Substitutions in a nanobody against the histidine kinase domain of YbdK

Target, the histidine kinase domain of the Bacillus subtilis sensor kinase YbdK: KLRHDINTPLTALRLQLFYLEDQCHGQAVFESLYQQIEYISELTNEFNLYSAETLESSYIVNEEVRLNELLETAVKKWDYLYSMSGIELHYKPADQDVIWMSNTLWMERLFDNIFQNTLRHSKAKKMEVTIEHGDVFIRDDGIGFDRNESSEGLGLKIIEDTCRLLAITYELHTNDNGTGFLFSKE

Starting nanobody: QVQLQQSGGGLVQAGGSLRLSCAASGRSSKLFTVGWFRQAPGKEREFVGGITRIGGETTYADSVRGRFTISRDDAKATVYLQMNSLKPEDTAVYYCATRRGGPVDLSNLDYAIWGQGTQVTVSS

Backbone model:
């Protein structure tokens, strides 16, 4: 609850800062503000990780999650930031909506972590989000990431723990030609 | 959990072709990254090649590159190993292997689930 109350304003502030920086072009104060937002975001992510393990089954309410709508909302949330970073963000919904029995808030957090990792680390020029055969694919064409780096390892642990909590199976493939995630629910 | 059912194989003349299949069954009908291995009599098991679920990226051992092709049909949860230009040195028991999710490095993946094995014999 406290973590949600912090993450939502942080995401809004980040988007507002990118918009303002675009209009104000190149002011150094924005770099300092971005660094402070990133720091708070990292602390909040660490806190969310610990809380997810303690809030496991007693707080997770399964509901119908419509993947086309969920991913459309997520892509719209990140579209401006990706555009500002020179990353083309493409979304291909499923022809027929795919419904998972899951949790909207935790799935939004899962995908937000992926979008943030690509933005910070990938040096990608393109990212594609697709729904194929009932599964979610998210791929970039960046340089990949090093699983042994502590900051990237922490982000991966959050993805692993969130997937475990939601009973979502994931696959991660990363190399010099990009990083890809697959999310599947049985 | 997931079980791997192999099919194909048999006896073939040198220069011939065979196609092996590896299909997911059991409680889960989804197949993620798959590796192919082989073990000749008296030798250690060796990696032949693999294919990722994401993007269908393939990797092959040098000894089979250009002759073997791995493909997948995700609707059937099946991975295929097409072996062409077979040599007597390719004689071995072939295994497919997978694991349930996680980060993937085809050559260094800890495969936890193995098929039963399929004998391939190439006569000269």
């Amino acid at each position: 609850k406290l973590r949600h109350d912090i993450n939502t304003p942080l995401t809004a502030l980040r988007l507002q800062l990118f918009y303002l920086e675009d209009q104000c072009h190149g002011q150094a104060v924005f770099e300092s503000l971005y660094q402070q937002i990133e720091y708070i975001s990292e602390l909040t992510n660490e806190f969310n990780l610990y809380s997810a393990e303690t809030l496991e089954s007693s707080y997770i309410v399964n509901e119908e999650v419509r993947l086309n709508e969920l991913l459309e909302t997520a892509v719209k949330k990140w579209d401006y930031l990706y555009s500002m970073s020179g990353i083309e963000l493409h979304y291909k919904p499923a022809d027929q909506d795919v419904i998972w029995m899951s949790n909207t808030l935790w799935m939004e957090r899962l995908f937000d972590n992926i979008f943030q990792n690509t933005l910070r680390h990938s040096k990608a020029k393109k990212m594609e989000v697709t729904i194929e055969h009932g599964d979610v694919f998210i791929r970039d064409d960046g340089i990949g990431f090093d699983r042994n780096e502590s900051s990237e390892g922490l982000g991966l642990k959050i993805i692993e723990d969130t997937c475990r909590l939601l009973a979502i199976t994931y696959e991660l493939h990363t190399n010099d030609n990009g990083t890809g995630f697959l999310f599947s629910k049985e | 959990q997931v079980q791997l059912q192999q099919s194909g194989g048999g006896l073939v003349q040198a220069g011939g072709s065979l196609r092996l299949s590896c299909a997911a069954s059991g409680r889960s009908s989804k197949l993620f990254t798959v590796g192919w291995f082989r073990q000749a009599p008296g030798k250690e098991r060796e990696f032949v090649g693999g294919i990722t679920r994401i993007g269908g990226e393939t990797t092959y051992a040098d000894s089979v590159r250009g002759r073997f092709t791995i493909s997948r049909d995700d609707a059937k949860a099946t991975v295929y190993l097409q072996m062409n230009s077979l040599k007597p040195e390719d004689t071995a028991v072939y295994y497919c292997a997978t694991r349930r999710g996680g980060p993937v490095d085809l050559s260094n993946l800890d495969y936890a689930i193995w098929g039963q094995g399929t004998q391939v014999t190439v006569s000269s």

Numbering runs sequentially along each chain, not by an antibody scheme. The nanobody ends at 124, so every higher-numbered residue here is the target's and all others named are the binder's.

The site consists mostly of beta strands. The binder's CDR3 pairs backbone to backbone with target Tyr170 and Leu172, while CDR1 and CDR2 cover the surface around Leu182 and form salt bridges with Asp135. All structures, and all judgments of whether binding rises, falls or holds, are computed rather than measured. Each candidate is made from the incumbent, the best design so far.

1. Predicted binding affinity following Phe32 to Gln turns out far lower. In CDR1, the phenylalanine rests against target Thr169, Leu182 and Ser184; with glutamine, no reliable complex emerges. A flexible polar amide probably replaces that broad nonpolar ring poorly.

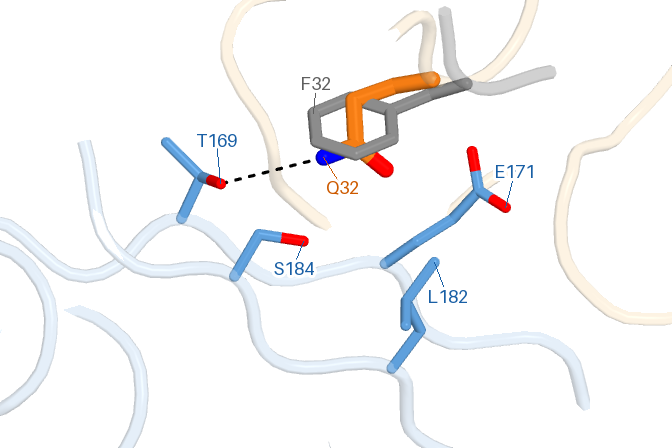
Phe32 to Gln, with the old side chain gray, the new one orange, and target Thr169, Leu182 and Ser184 blue. Here and below, any dashes link polar atoms that lie close in one sampled model; the text counts only contacts that most of the models share.

2. The substitution under evaluation is Ile54 to Val, and the result is a tighter predicted binder. This CDR2 residue keeps its packing against target Arg139, Glu171, Gly180 and Phe181, trades Leu182 for His173, and gains a backbone hydrogen bond to Glu171. The smaller side chain may let the loop settle closer. Although Arg100 loses its salt bridge to target Glu186, this becomes the incumbent.

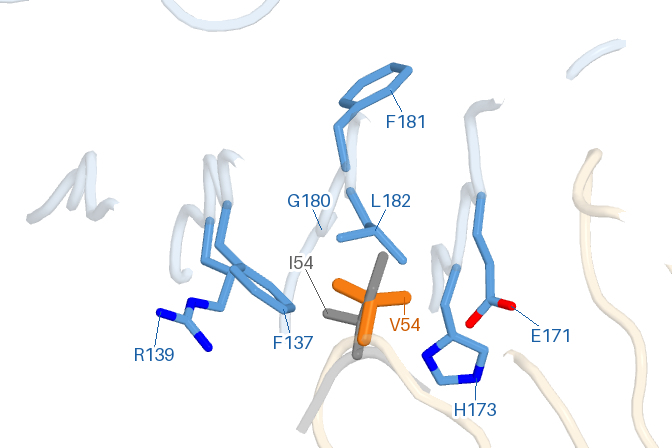
Ile54 to Val beside target Arg139, Glu171, His173 and Phe181.

3. When Val54 to Ile and Leu106 to Val are introduced, predicted binding declines sharply. The candidate cannot be placed with confidence. Restoring isoleucine undoes the previous gain, but Leu106 in CDR3 has no stable target contact to lose, so contacts do not explain the size of the drop.

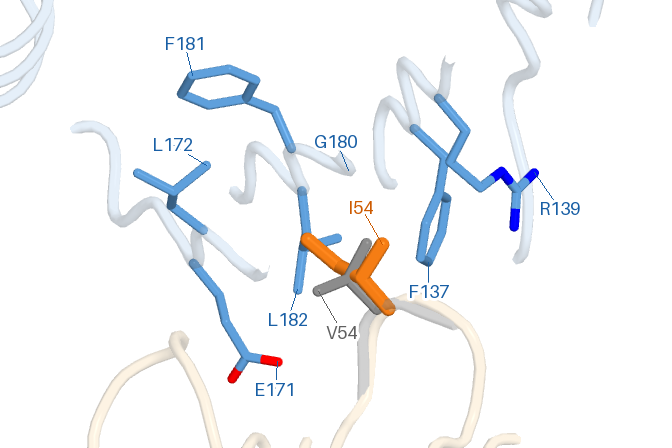
Val54 to Ile, overlaid on the earlier pose, near target Arg139, Glu171 and Leu182.

4. Given Glu57 to Ser and Val104 to Thr, the candidate is expected to fall short of the incumbent. In CDR2, the short serine loses glutamate's hydrogen bond to target Asn175 and only grazes His173. In CDR3, threonine keeps the backbone pairing and adds hydrogen bonds to Leu172 and His173. Extra hydrogen bonds do not guarantee a gain, and either substitution could carry the cost.

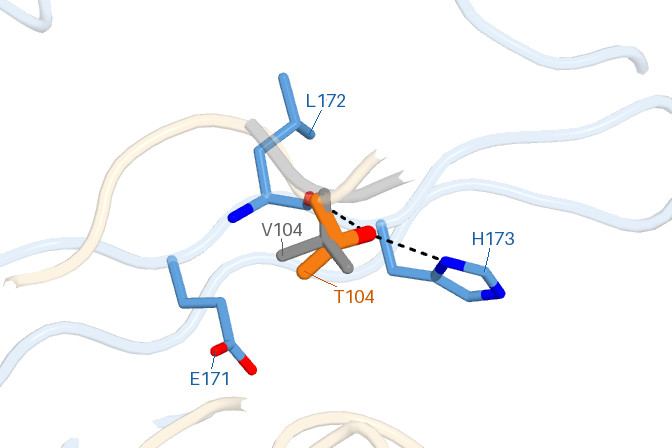
Val104 to Thr beside target Glu171, Leu172 and His173.

5. Together, Gly101 to Leu and Pro103 to Gln render the binder much less potent in the prediction. In the incumbent's CDR3, Gly101 brushes target Thr169 and Tyr170, and Pro103 lies against Arg147 and Tyr170. No dependable pose remains, perhaps because replacing both residues reshapes the loop.

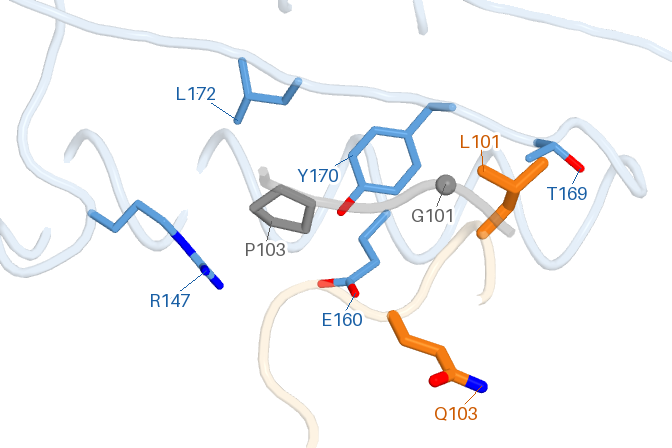
Gly101 to Leu and Pro103 to Gln, overlaid on the earlier pose, near target Arg147, Thr169 and Tyr170.

6. As a variant of the incumbent, Arg53 to Trp with Gly102 to Asp is a far weaker predicted binder. Arg53 in CDR2 gives up its salt bridge to target Asp135, and Gly102 in CDR3 its backbone pairing with Tyr170 and Leu172. The nanobody docks differently, with tryptophan against Phe137, Arg139, His173 and Gly180, which apparently cannot replace those anchors.

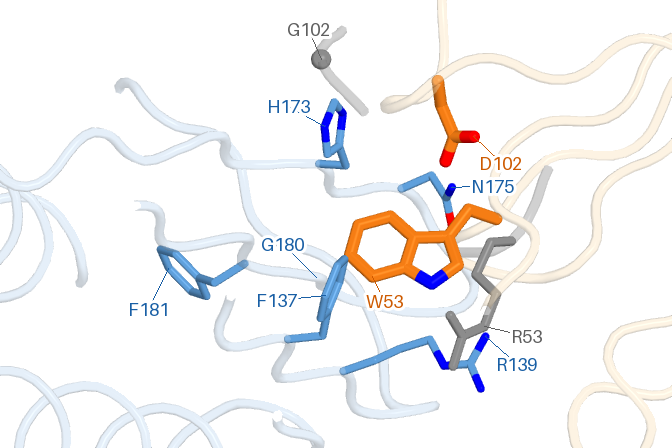
Arg53 to Trp and Gly102 to Asp, with the old binder overlaid on the new pose, near target Phe137, Arg139 and His173.

7. Predicted affinity following Val54 to Ile and Ser107 to Arg turns out about unchanged. Position 107 in CDR3 makes no lasting contact either way. Positions 53 and 54 lose backbone hydrogen bonds to target Glu171, while Arg100 regains its salt bridge to Glu186. These shifts may offset each other, and the incumbent stays.

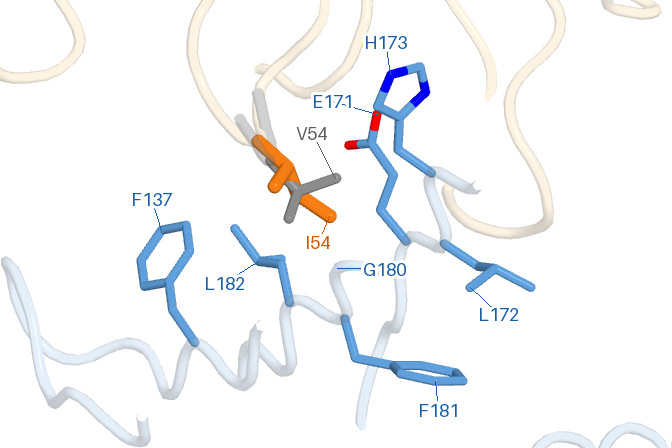
Val54 to Ile beside target Glu171, Gly180, Phe181 and Leu182.

8. Gly101 to Tyr is evaluated next, and the result is a much looser predicted binder. Glycine's light touch on target Thr169 and Tyr170 gives way to no credible pose. This lone substitution suggests that the position needs glycine's small size or backbone freedom.

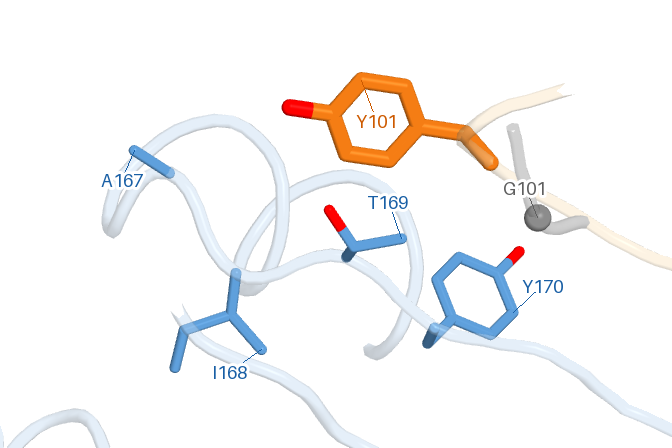
Gly101 to Tyr beside target Thr169 and Tyr170.

9. When Arg100 to Glu and Pro103 to Thr are introduced, predicted binding improves. In CDR3, position 100 only skims target Thr169 before and after, while position 103 moves its packing from Arg147 and Tyr170 to Leu172. Threonine may ease the loop against the strand, but its effect cannot be separated from the charge reversal. Both are carried forward.

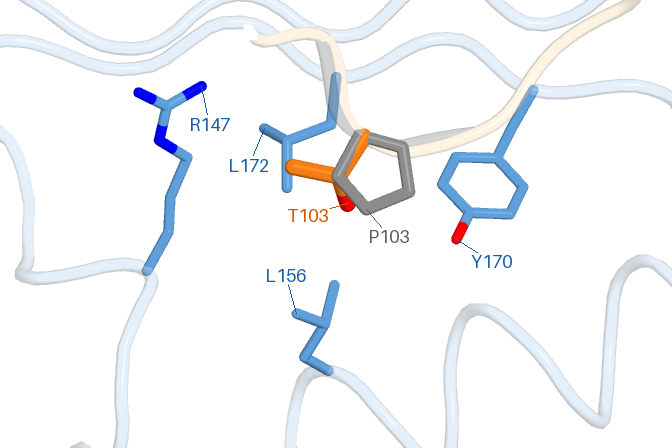
Pro103 to Thr beside target Arg147, Tyr170 and Leu172.

10. Given Thr52 to Lys and Arg53 to Gln, the candidate is expected to fall far short of the incumbent. These CDR2 residues normally pack against target His173 and pair with Asp135, respectively, and the candidate finds no convincing placement. Neutral glutamine cannot form the salt bridge, and lysine may crowd His173.

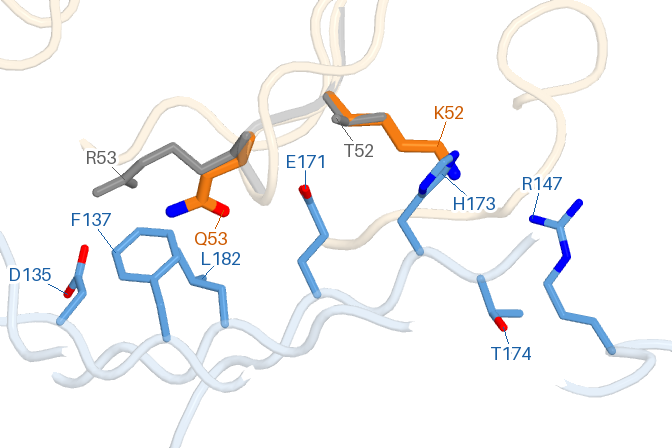
Thr52 to Lys and Arg53 to Gln, overlaid on the earlier pose, near target Asp135 and His173.

11. Phe32 to Tyr with Arg53 to Leu renders the modelled binder much less potent. Both original residues touch target Leu182, and without them the pose is uncertain. Leucine removes the charge facing Asp135, while tyrosine adds a hydroxyl that may be awkward to bury.

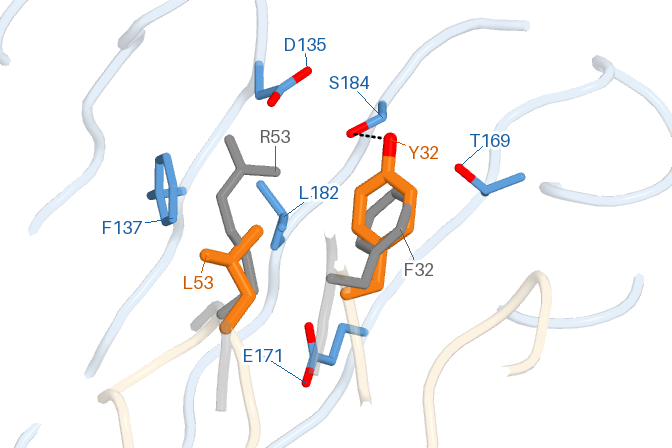
Phe32 to Tyr and Arg53 to Leu beside target Asp135, Thr169 and Leu182.

12. The candidate carrying Gly55 to Ala and Val104 to Ile is a stronger predicted binder. Isoleucine preserves the backbone pairing and extends packing from target Glu171 to Leu172 and His173. Ala55 in CDR2 makes no steady contact, but neighboring Val54 gains a backbone hydrogen bond to Arg139. Fuller packing, a firmer loop or both may help, and both substitutions enter the incumbent.

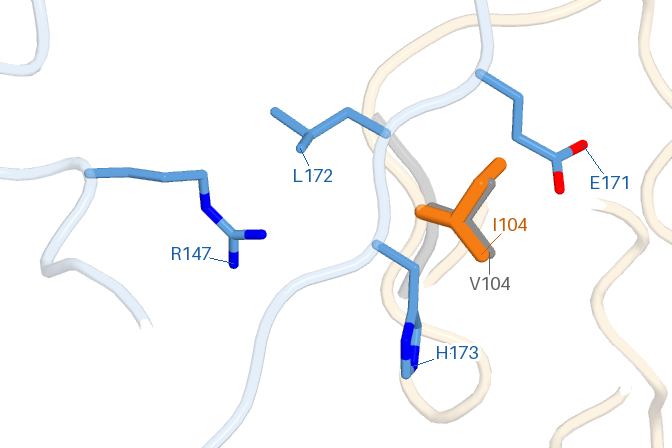
Val104 to Ile beside target Glu171, Leu172 and His173.

13. Computed affinity following Lys30 to Tyr and Phe32 to Met turns out far lower. Lys30 in CDR1 supplies a salt bridge to target Asp135 and a hydrogen bond to Ser184. Tyrosine lacks its charge, and methionine lacks the flat ring that covers Leu182. Either loss could explain why no trustworthy complex forms.

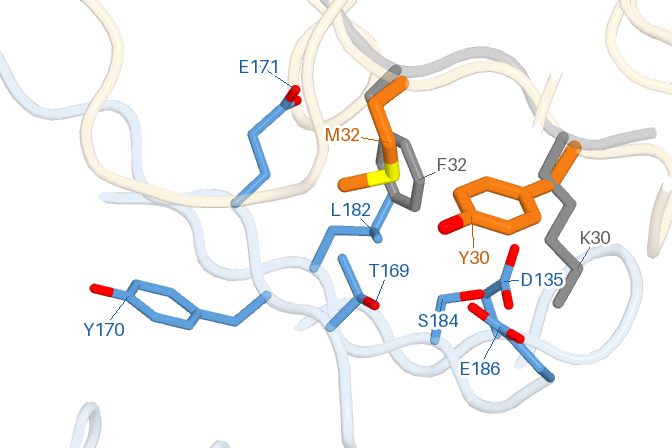
Lys30 to Tyr and Phe32 to Met beside target Asp135, Leu182 and Ser184.

14. Arg53 to Asn and Gly101 to Ile are evaluated together, and the result is a much looser predicted binder. Its placement is unresolved. Short, neutral asparagine cannot reproduce the salt bridge to target Asp135, and isoleucine adds bulk where glycine skirts Thr169 through Glu171, so both are plausible causes.

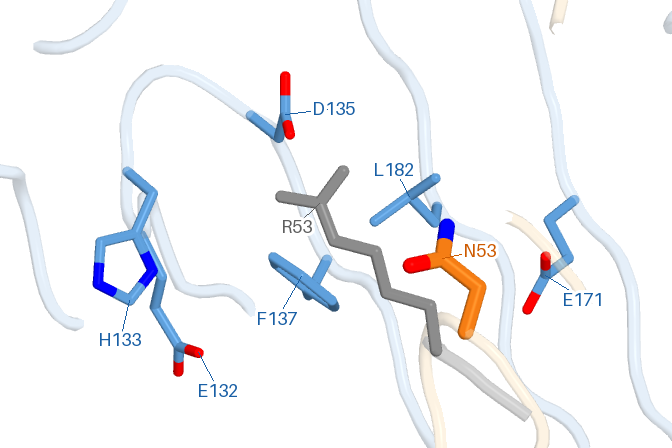
Arg53 to Asn, overlaid on the earlier pose, near target Asp135, Glu171 and Leu182.

15. When Val54 to Ala and Ile104 to Leu are introduced, predicted binding declines steeply. Their backbone hydrogen bonds survive, but position 54 stops packing against target His173 and Gly180, and position 104 against Leu172 and His173. Although Ala55 now reaches His173, side-chain fit appears to matter beyond backbone bonding.

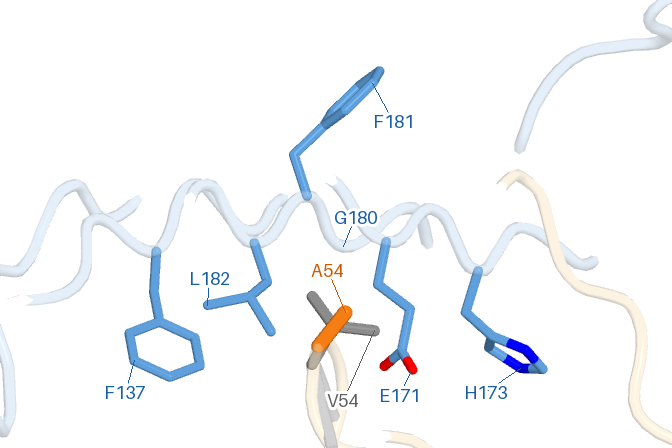
Val54 to Ala beside target Glu171, His173, Gly180 and Phe181.

16. Given Gly101 to Ile, the candidate is expected to bind far more weakly than the incumbent. Isoleucine merely grazes target Tyr170, and the damage appears elsewhere. Thr33 loses its backbone hydrogen bond to Glu171, Gly102 its pairing with Leu172, and Thr103 its packing there. A bulky residue at 101 seems to unseat the surrounding interface.

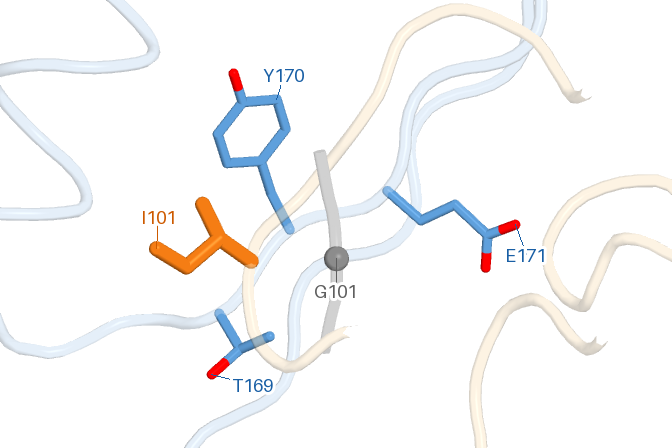
Gly101 to Ile beside target Thr169, Tyr170 and Glu171.

17. Val54 to Ile with Ile104 to Val renders the binder much less potent in the prediction. Position 54 loses its backbone hydrogen bond to target Arg139, and position 104 its packing against Leu172. The pair leaves the overall composition unchanged, suggesting that the exact placement of bulk matters.

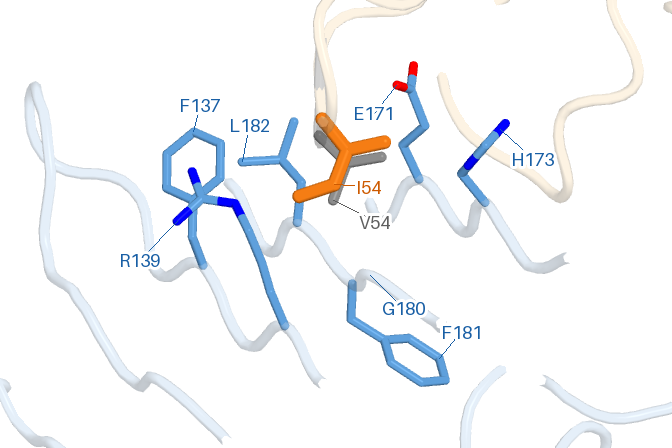
Val54 to Ile beside target Arg139, Glu171 and His173.

The best design is candidate 12, which carries Ile54 to Val, Gly55 to Ala, Arg100 to Glu, Pro103 to Thr and Val104 to Ile. It has a confidently modelled interface and is predicted to bind far better than the starting nanobody.

Final sequence: QVQLQQSGGGLVQAGGSLRLSCAASGRSSKLFTVGWFRQAPGKEREFVGGITRVAGETTYADSVRGRFTISRDDAKATVYLQMNSLKPEDTAVYYCATREGGTIDLSNLDYAIWGQGTQVTVSS

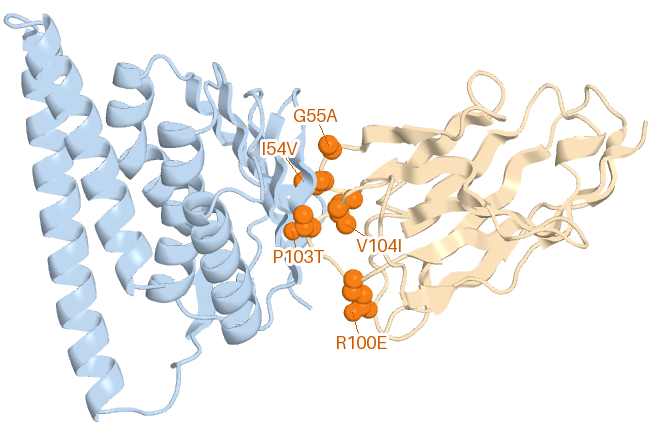
The final complex, with the target pale blue, the binder pale orange and side chains that differ from the start as orange spheres.

The predictions favor a binder that holds the target strand from Tyr170 to His173 through backbone hydrogen bonds, notably from Gly102 and Ile104, with glycine kept at 101. Around it they favor closely fitted, beta-branched nonpolar side chains: valine at 54 and isoleucine at 104. They also favor phenylalanine at 32 over target Leu182, positive Lys30 and Arg53 facing Asp135, and Glu57 reaching His173 and Asn175. The evidence is most direct at 32, 54 and 101; the other preferences, including Ala55, Glu100 and Thr103, rest on paired substitutions. The changes to avoid are bulk at 101, a polar replacement for the ring at 32, loss of the charges near Asp135, and trading fitted packing for extra hydrogen bonds.